The target was a leucine rich repeat variant from Candidatus Jorgensenbacteria.

Target sequence: MSAEELEKLVKDPDEEVRAKVAADGNLSIGQLRQLAQDESALVRCAIPVNENVTPEVLMLLIEDKEWEARWAVANSQNASIEILRKLVNDEVEPVRTSAQEHINYLSKQKRGNRF

Starting minibinder: DDEEEEELARRLYRQDIERAHDVMQEVKALLDDDDDDDDADELIYRFMQSAQRIVFLAFLKAREQQ

Modelled complex:
Amino acid sequence: MSAEELEKLVKDPDEEVRAKVAADGNLSIGQLRQLAQDESALVRCAIPVNENVTPEVLMLLIEDKEWEARWAVANSQNASIEILRKLVNDEVEPVRTSAQEHINYLSKQKRGNRF
Amino acid sequence: DDEEEEELARRLYRQDIERAHDVMQEVKALLDDDDDDDDADELIYRFMQSAQRIVFLAFLKAREQQ
Repeated sequence: MSAEELEKLVKDPDEEVRAKVAADGNLSIGQLRQLAQDESALVRCAIPVNENVTPEVLMLLIEDKEWEARWAVANSQNASIEILRKLVNDEVEPVRTSAQEHINYLSKQKRGNRF
Repeated sequence: DDEEEEELARRLYRQDIERAHDVMQEVKALLDDDDDDDDADELIYRFMQSAQRIVFLAFLKAREQQ
């Protein structure tokens, strides 16, 4: 898919089209940032699913008004420990629990990732 | 009305998240009889990571059918 085609999908008026490209598109960091601030919760919840999302983009979502988006951040494979430490104090229990379980995994993986 | 359908889809999504957490707690209970097990922590993490993707796809599909 060309960069021009991706840009059209990112700006598509249909939130379902934007959500699909947010989750699966090979997007630039600027495009990811744009979609992380999308008016649609469906689109914002898609961003943490994207394989190429960065901690900087995920940071935009840790104070999202919809806890589903914060929950999605807690379970993203690209969430940093710093992000997760903020989410373990979240007001919503599923967000806190997911963040803690993710921290548990990362803490043990860190011990195994020597050299 | 579109707003009511969006609210229903989002409510179902939240229910799916809560169900995933119920399952995760049941799995943890089965695994917690022993010492901290690196495999158990990885299983819980991989389960939740997969659940997040599946629940999101269900949310997207519910919106398409609305």

Every structure here, and every verdict on binding, was computed rather than measured.

Trial 1 was R10Y/A51Y. R10, on the binder's first helix, lay against target E68, while A51, on the second, grazed target W71. Carrying both, the binder was predicted to attach far less firmly. No reliable pose emerged, so lost charge and added bulk were only possible explanations.

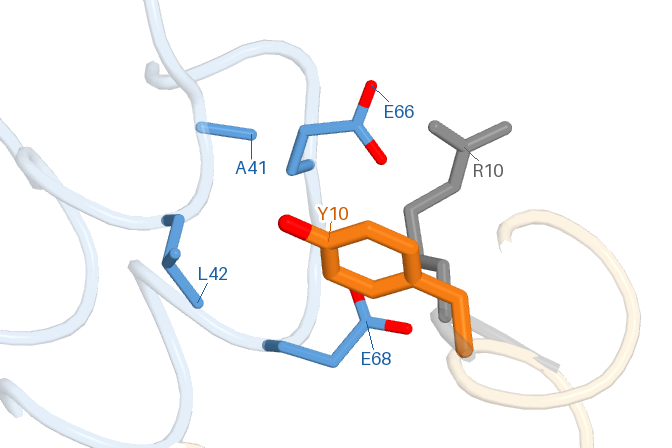
R10Y near target E66 and E68, with the old side chain gray, the new one orange and target residues blue. Only one of the repeated predictions is pictured each time, with dashes for its possible hydrogen bonds; the text goes by what most predictions agree on, which may be fewer bonds.

Trial 2, I44T/R63L, changed the second helix, where I44 touched target E101 and R63 formed a salt bridge with target E15. Predicted affinity was compromised. T44 still reached E101, and L63 rested on target E16 and L42. Losing a positive charge beside those glutamates may have been the cost.

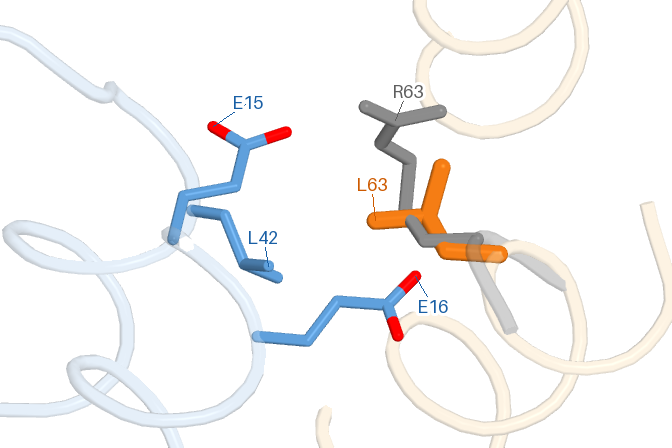
R63L beside target E15, E16 and L42.

Trial 3 was I17F/Y45L. On the first helix, I17 nestled against target W67, E68 and W71; on the second, Y45 met target H102 and Y105. Under these mutations, modelled binding was far worse. The binder could not be placed with confidence, leaving the cause unclear.

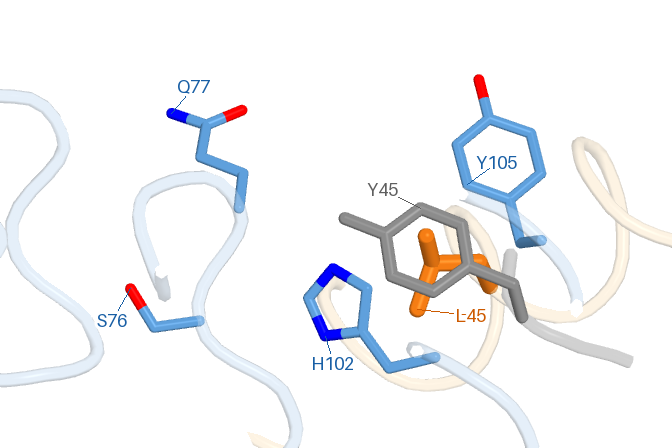
Y45L beside target Q77, H102 and Y105.

Trial 4, R10L/M48R, replaced the arginine against target E68 and a second-helix methionine against target W71. This binder was expected to hold far less firmly. L10 only brushed the target, while R48 left W71 to bond with target S98 and E101. The new polar links apparently could not repay the lost packing.

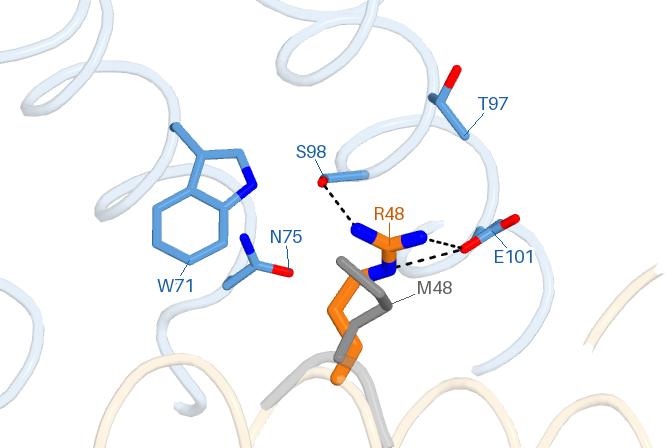
M48R among target W71, N75, S98 and E101.

Trial 5 made A51L alone, at the alanine that skimmed target W71. Predicted affinity fell. L51 found no lasting partner, and binder M48 lost its contact with W71, suggesting that bulk here disturbed a neighbour's fit.

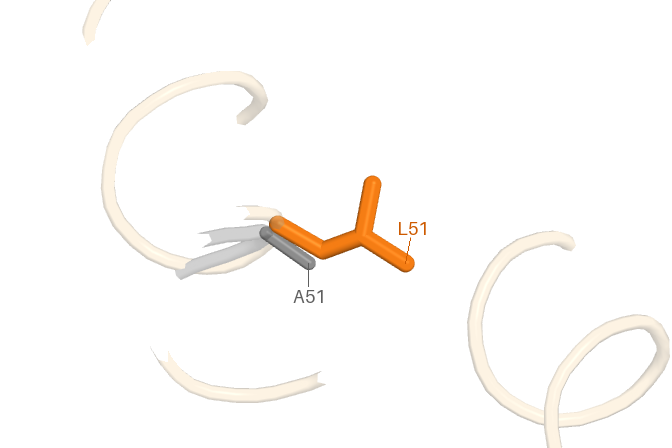
A51L, with no target residue near enough to draw.

Trial 6, Q52S, shortened a second-helix side chain lying against target W71, A72 and N75. Under Q52S, computed binding was better, and this design replaced the starting one as the baseline. S52 kept W71 and N75, while binder H21 switched its hydrogen bonding from target W71 and S98 to target E93. Glutamine may have been too long for the site.

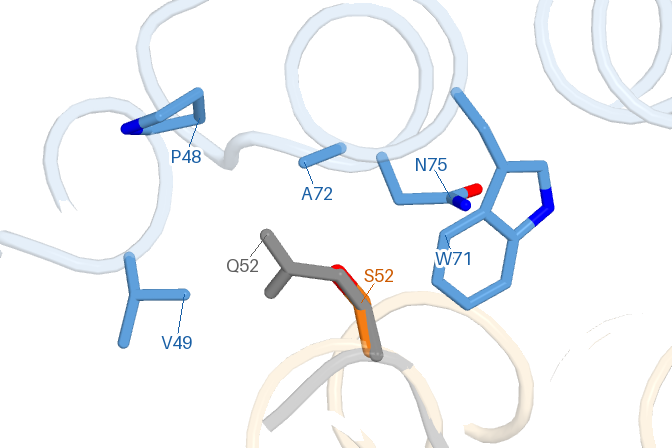
Q52S beside target W71, A72 and N75.

Trial 7 was M48H, at the methionine resting on target W71. Carrying it, the binder was predicted to attach far less firmly than the baseline. H48 leaned on target E101 instead. A rigid, polar ring probably could not follow the tryptophan's surface as flexible methionine did.

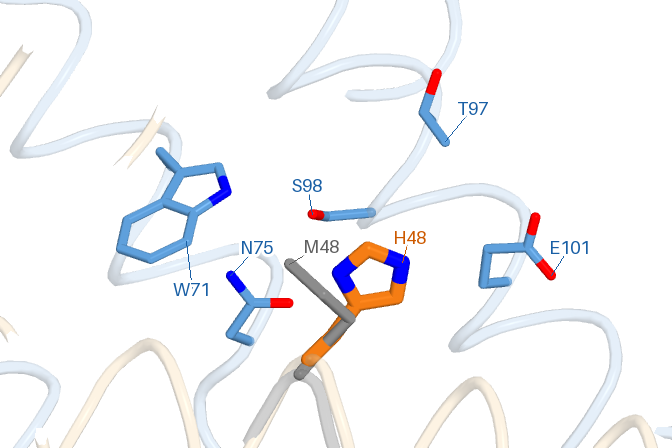
M48H near target W71, N75 and E101.

Trial 8 was Q25K/S52T. Q25, on the first helix, hardly reached target E93 and T97; S52 touched target W71 and N75. Predicted affinity improved, and the pair entered the baseline. K25 only grazed E93, but T52 regained target A72 and hydrogen-bonded to N75, and binder H21 returned to W71. Threonine plausibly filled the space better while staying compact, though its effect was not isolated.

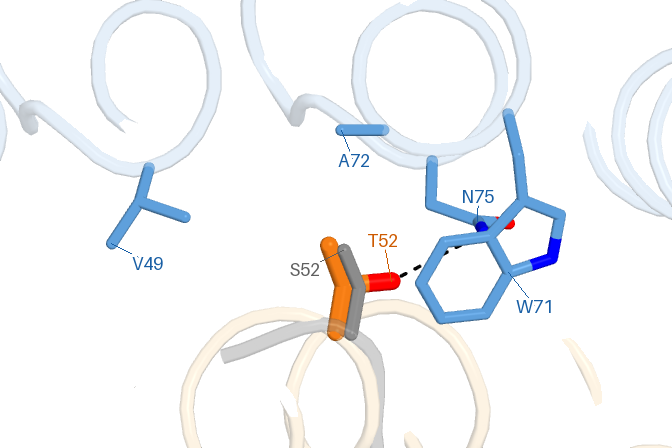
S52T beside target W71, A72 and N75.

Trial 9 combined H21N/Q49V/I54E/F59W. H21 hydrogen-bonded to target W71 and S98. On the second helix, Q49 bonded to target Q77, I54 had no steady partner, and F59 touched target L42. With these mutations, modelled binding was better, and all were carried forward. N21 bonded to target E93, the new valine lay against Q77, E54 stayed free, and W59 covered target L42 and C45. Binder M24 also settled onto target T97 and E101. Broader packing may have helped, but no single mutation could take the credit.

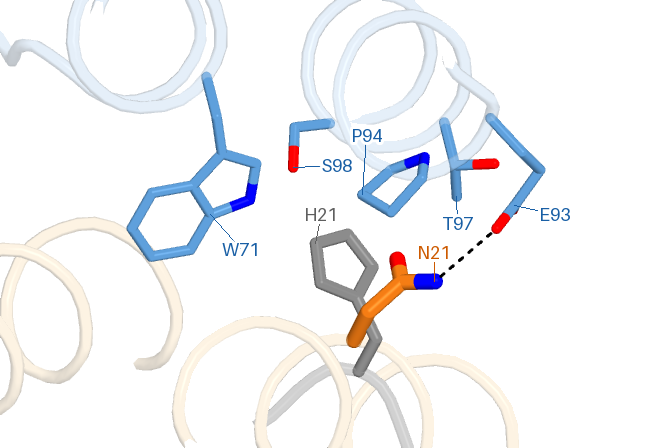
H21N among target W71, E93, P94 and S98.

Trial 10, E18R, reversed a first-helix negative charge close to target E93. The binder was expected to hold about as firmly, so the baseline stayed. R18 merely brushed target W67 and P94, suggesting that the repulsion it removed had mattered little.

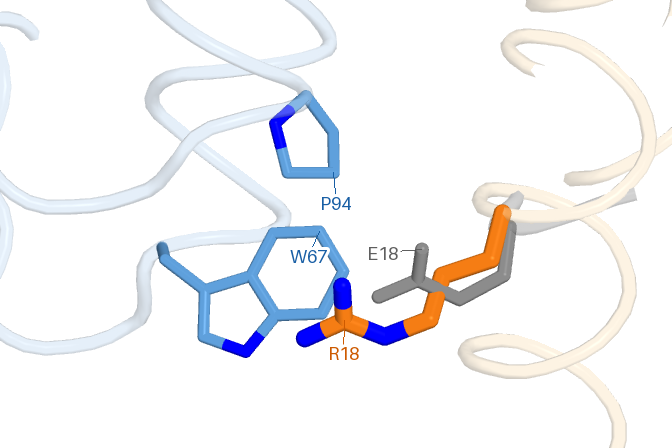
E18R near target W67 and P94.

Trial 11 was E18K/M24I/D37N/F56K. E18 sat near target E93, and M24 on target T97 and E101. On the second helix, D37 grazed target K108, and F56 covered target L42, C45 and A46. Predicted affinity was severely compromised. K18, I24 and N37 made only glancing contacts; K56 kept A46 and bonded to the backbone of L42. Putting a charge on that nonpolar patch seemed the likeliest cause.

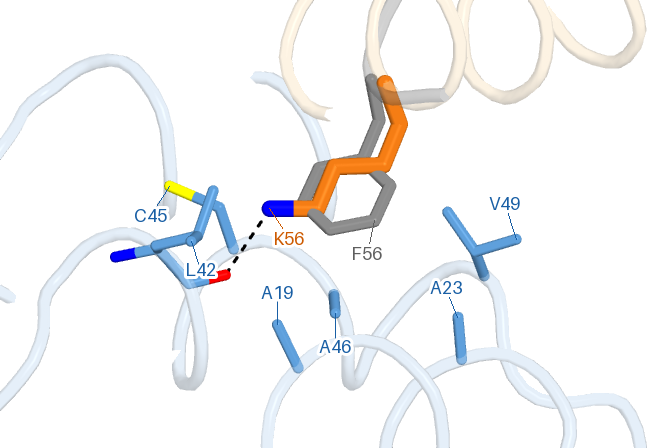
F56K beside target L42, C45 and A46.

Trial 12 was K25H/I44H/Y45W/W59L. In this baseline K25 formed a salt bridge with target E93, I44 touched target E101, Y45 met target Q77, H102 and Y105, and W59 covered target L42 and C45. Under this set, computed binding was far worse. H25 lost the bridge, H44 kept E101, W45 traded Q77 for target N75, and L59 lost C45. Several losses may have added up.

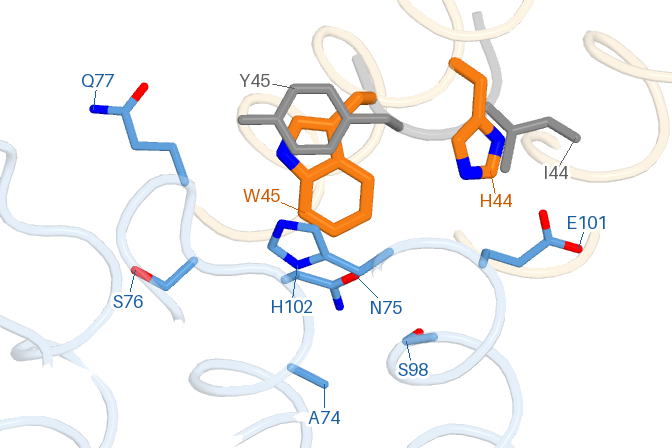
Y45W and I44H near target N75, Q77, E101 and H102.

Trial 13 was N21Q/E42Y/V49E/R63N. N21 bonded to target E93, binder E42 and V49 touched target Y105 and Q77 respectively, and R63 paired with target E15 and E16. The binder was predicted to attach less firmly. Q21 bonded instead to target S98 and the backbone of target P94, Y42 kept Y105, E49 scarcely reached Q77, and N63 made no salt bridges. That lost charge pairing plausibly contributed.

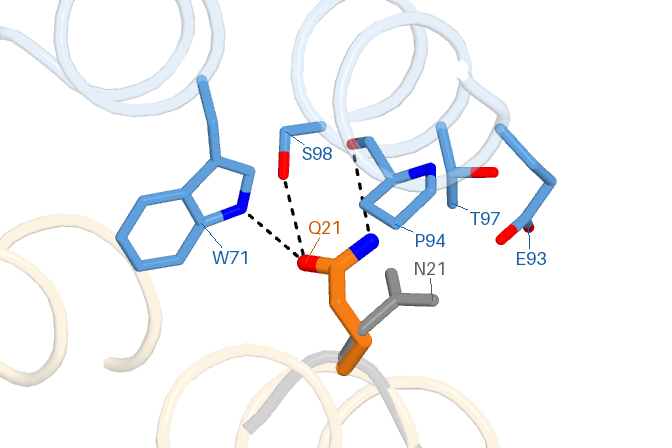
N21Q among target E93, P94 and S98.

Trial 14, D37G/D38N/E42R/R63N, altered both ends of the second helix. D37 skimmed target K108, D38 formed a salt bridge with it, E42 touched target Y105, and R63 paired with target E15 and E16. Predicted affinity dropped sharply. There was no dependable pose to inspect, although removing charge pairs at both ends could have unmoored the helix.

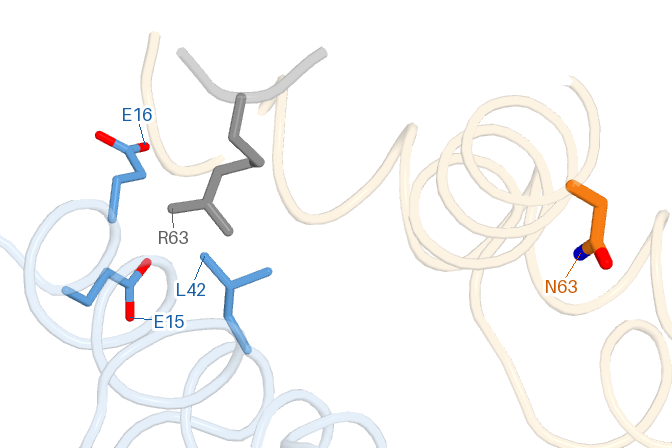
R63N, laid onto the baseline's pose, beside target E15, E16 and L42.

Trial 15 was N21S/I44R/Y45I/V49A. N21 bonded to target E93, I44 touched target E101, Y45 spanned target Q77, H102 and Y105, and binder V49 also met Q77. Under these mutations, modelled binding was worse. S21 and R44 made only faint contacts, and I45 lost Q77, though A49 kept it. The interface had probably become less snug.

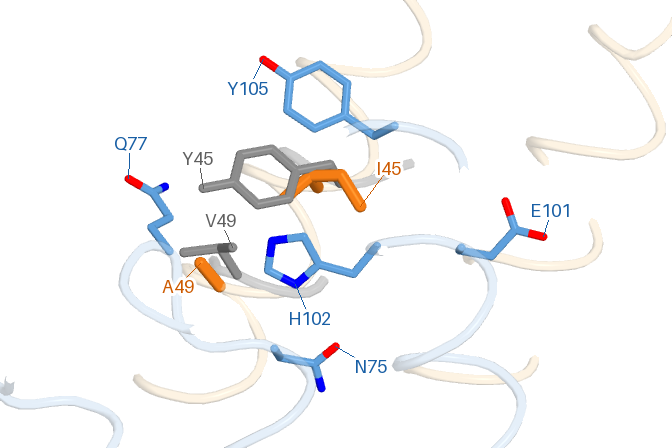
Y45I and V49A near target Q77, H102 and Y105.

Trial 16 was M48H/T52S. Both old residues lay against target W71 and N75, with T52 also touching target A72 and bonding to N75. Carrying the pair, the binder was expected to hold far less firmly. H48 moved to target S98 and E101, while S52 gave up A72 and the hydrogen bond. Either change might have hurt.

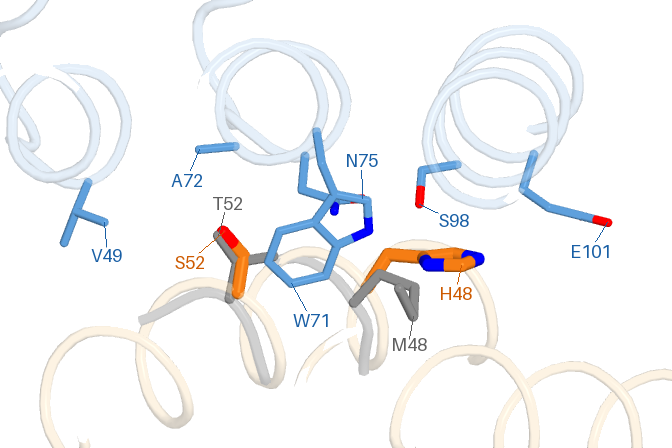
T52S and M48H among target W71, A72, N75 and E101.

Trial 17 made M48H alone, replacing the methionine on target W71 and N75 while retaining binder T52. Predicted affinity was badly compromised. H48 kept N75 and hydrogen-bonded to target E101 but left W71, and binder M24 lost its packing. Histidine alone thus sufficed for a large loss, and every replacement of M48 had abandoned W71, which suggested that this contact mattered.

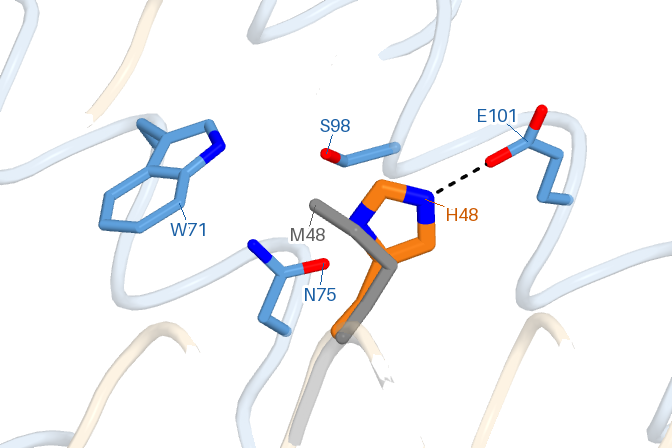
M48H beside target W71, N75, S98 and E101.

Trial 18 was D41A/E42P, early in the second helix. D41 touched target N104 and Y105 and paired with target K108, but sat near the like charge of target E101; E42 touched Y105. Computed binding was essentially unaffected, and the baseline stayed. Both new residues met Y105, and A41 still touched K108. Relief from repulsion may have offset the lost salt bridge.

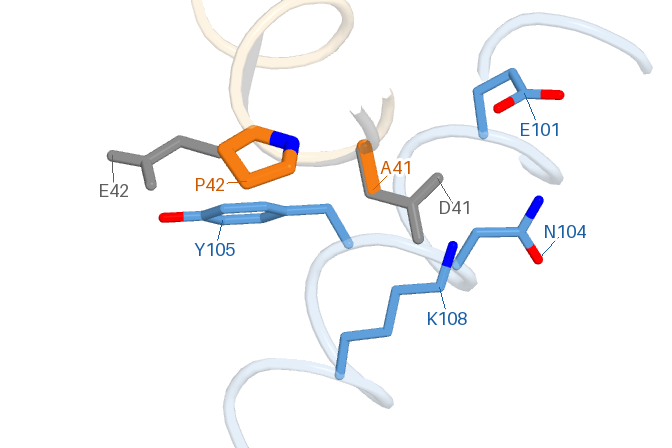
D41A and E42P near target E101, N104, Y105 and K108.

The best design was therefore the one from trial 9. It carried H21N/Q25K/Q49V/Q52T/I54E/F59W relative to the start and was predicted to bind far better, with a confidently modelled interface.

Final sequence: DDEEEEELARRLYRQDIERANDVMKEVKALLDDDDDDDDADELIYRFMVSATREVFLAWLKAREQQ

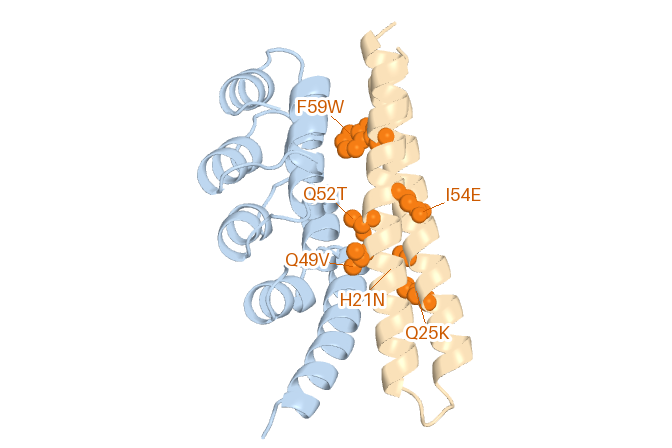
The final complex, with the target pale blue, the binder pale orange and side chains that differ from the start as orange spheres.

So what did this target want? The predictions favored a close fit around target W71: flexible, nonpolar methionine at binder position 48, a small alanine at 51, and a compact hydroxyl-bearing residue at 52, threonine in the best design. Those lessons had support from single mutations.

Combined mutations gave less certain guidance. There the predictions favored aromatic binder residues F56 and W59 over the nonpolar patch at target L42 and C45, binder I17 against target W67 and W71, and binder Y45 against target H102 and Y105. Around these, they favored complementary charges: binder R10 by target E66 and E68, binder K25 by target E93, binder R63 by target E15 and E16, and binder D38 by target K108. Binder positions 18, 41 and 42 tolerated some change. The predictions argued against histidine or arginine at 48, bulk at 51, a charge at 56, and giving up the arginine at 63.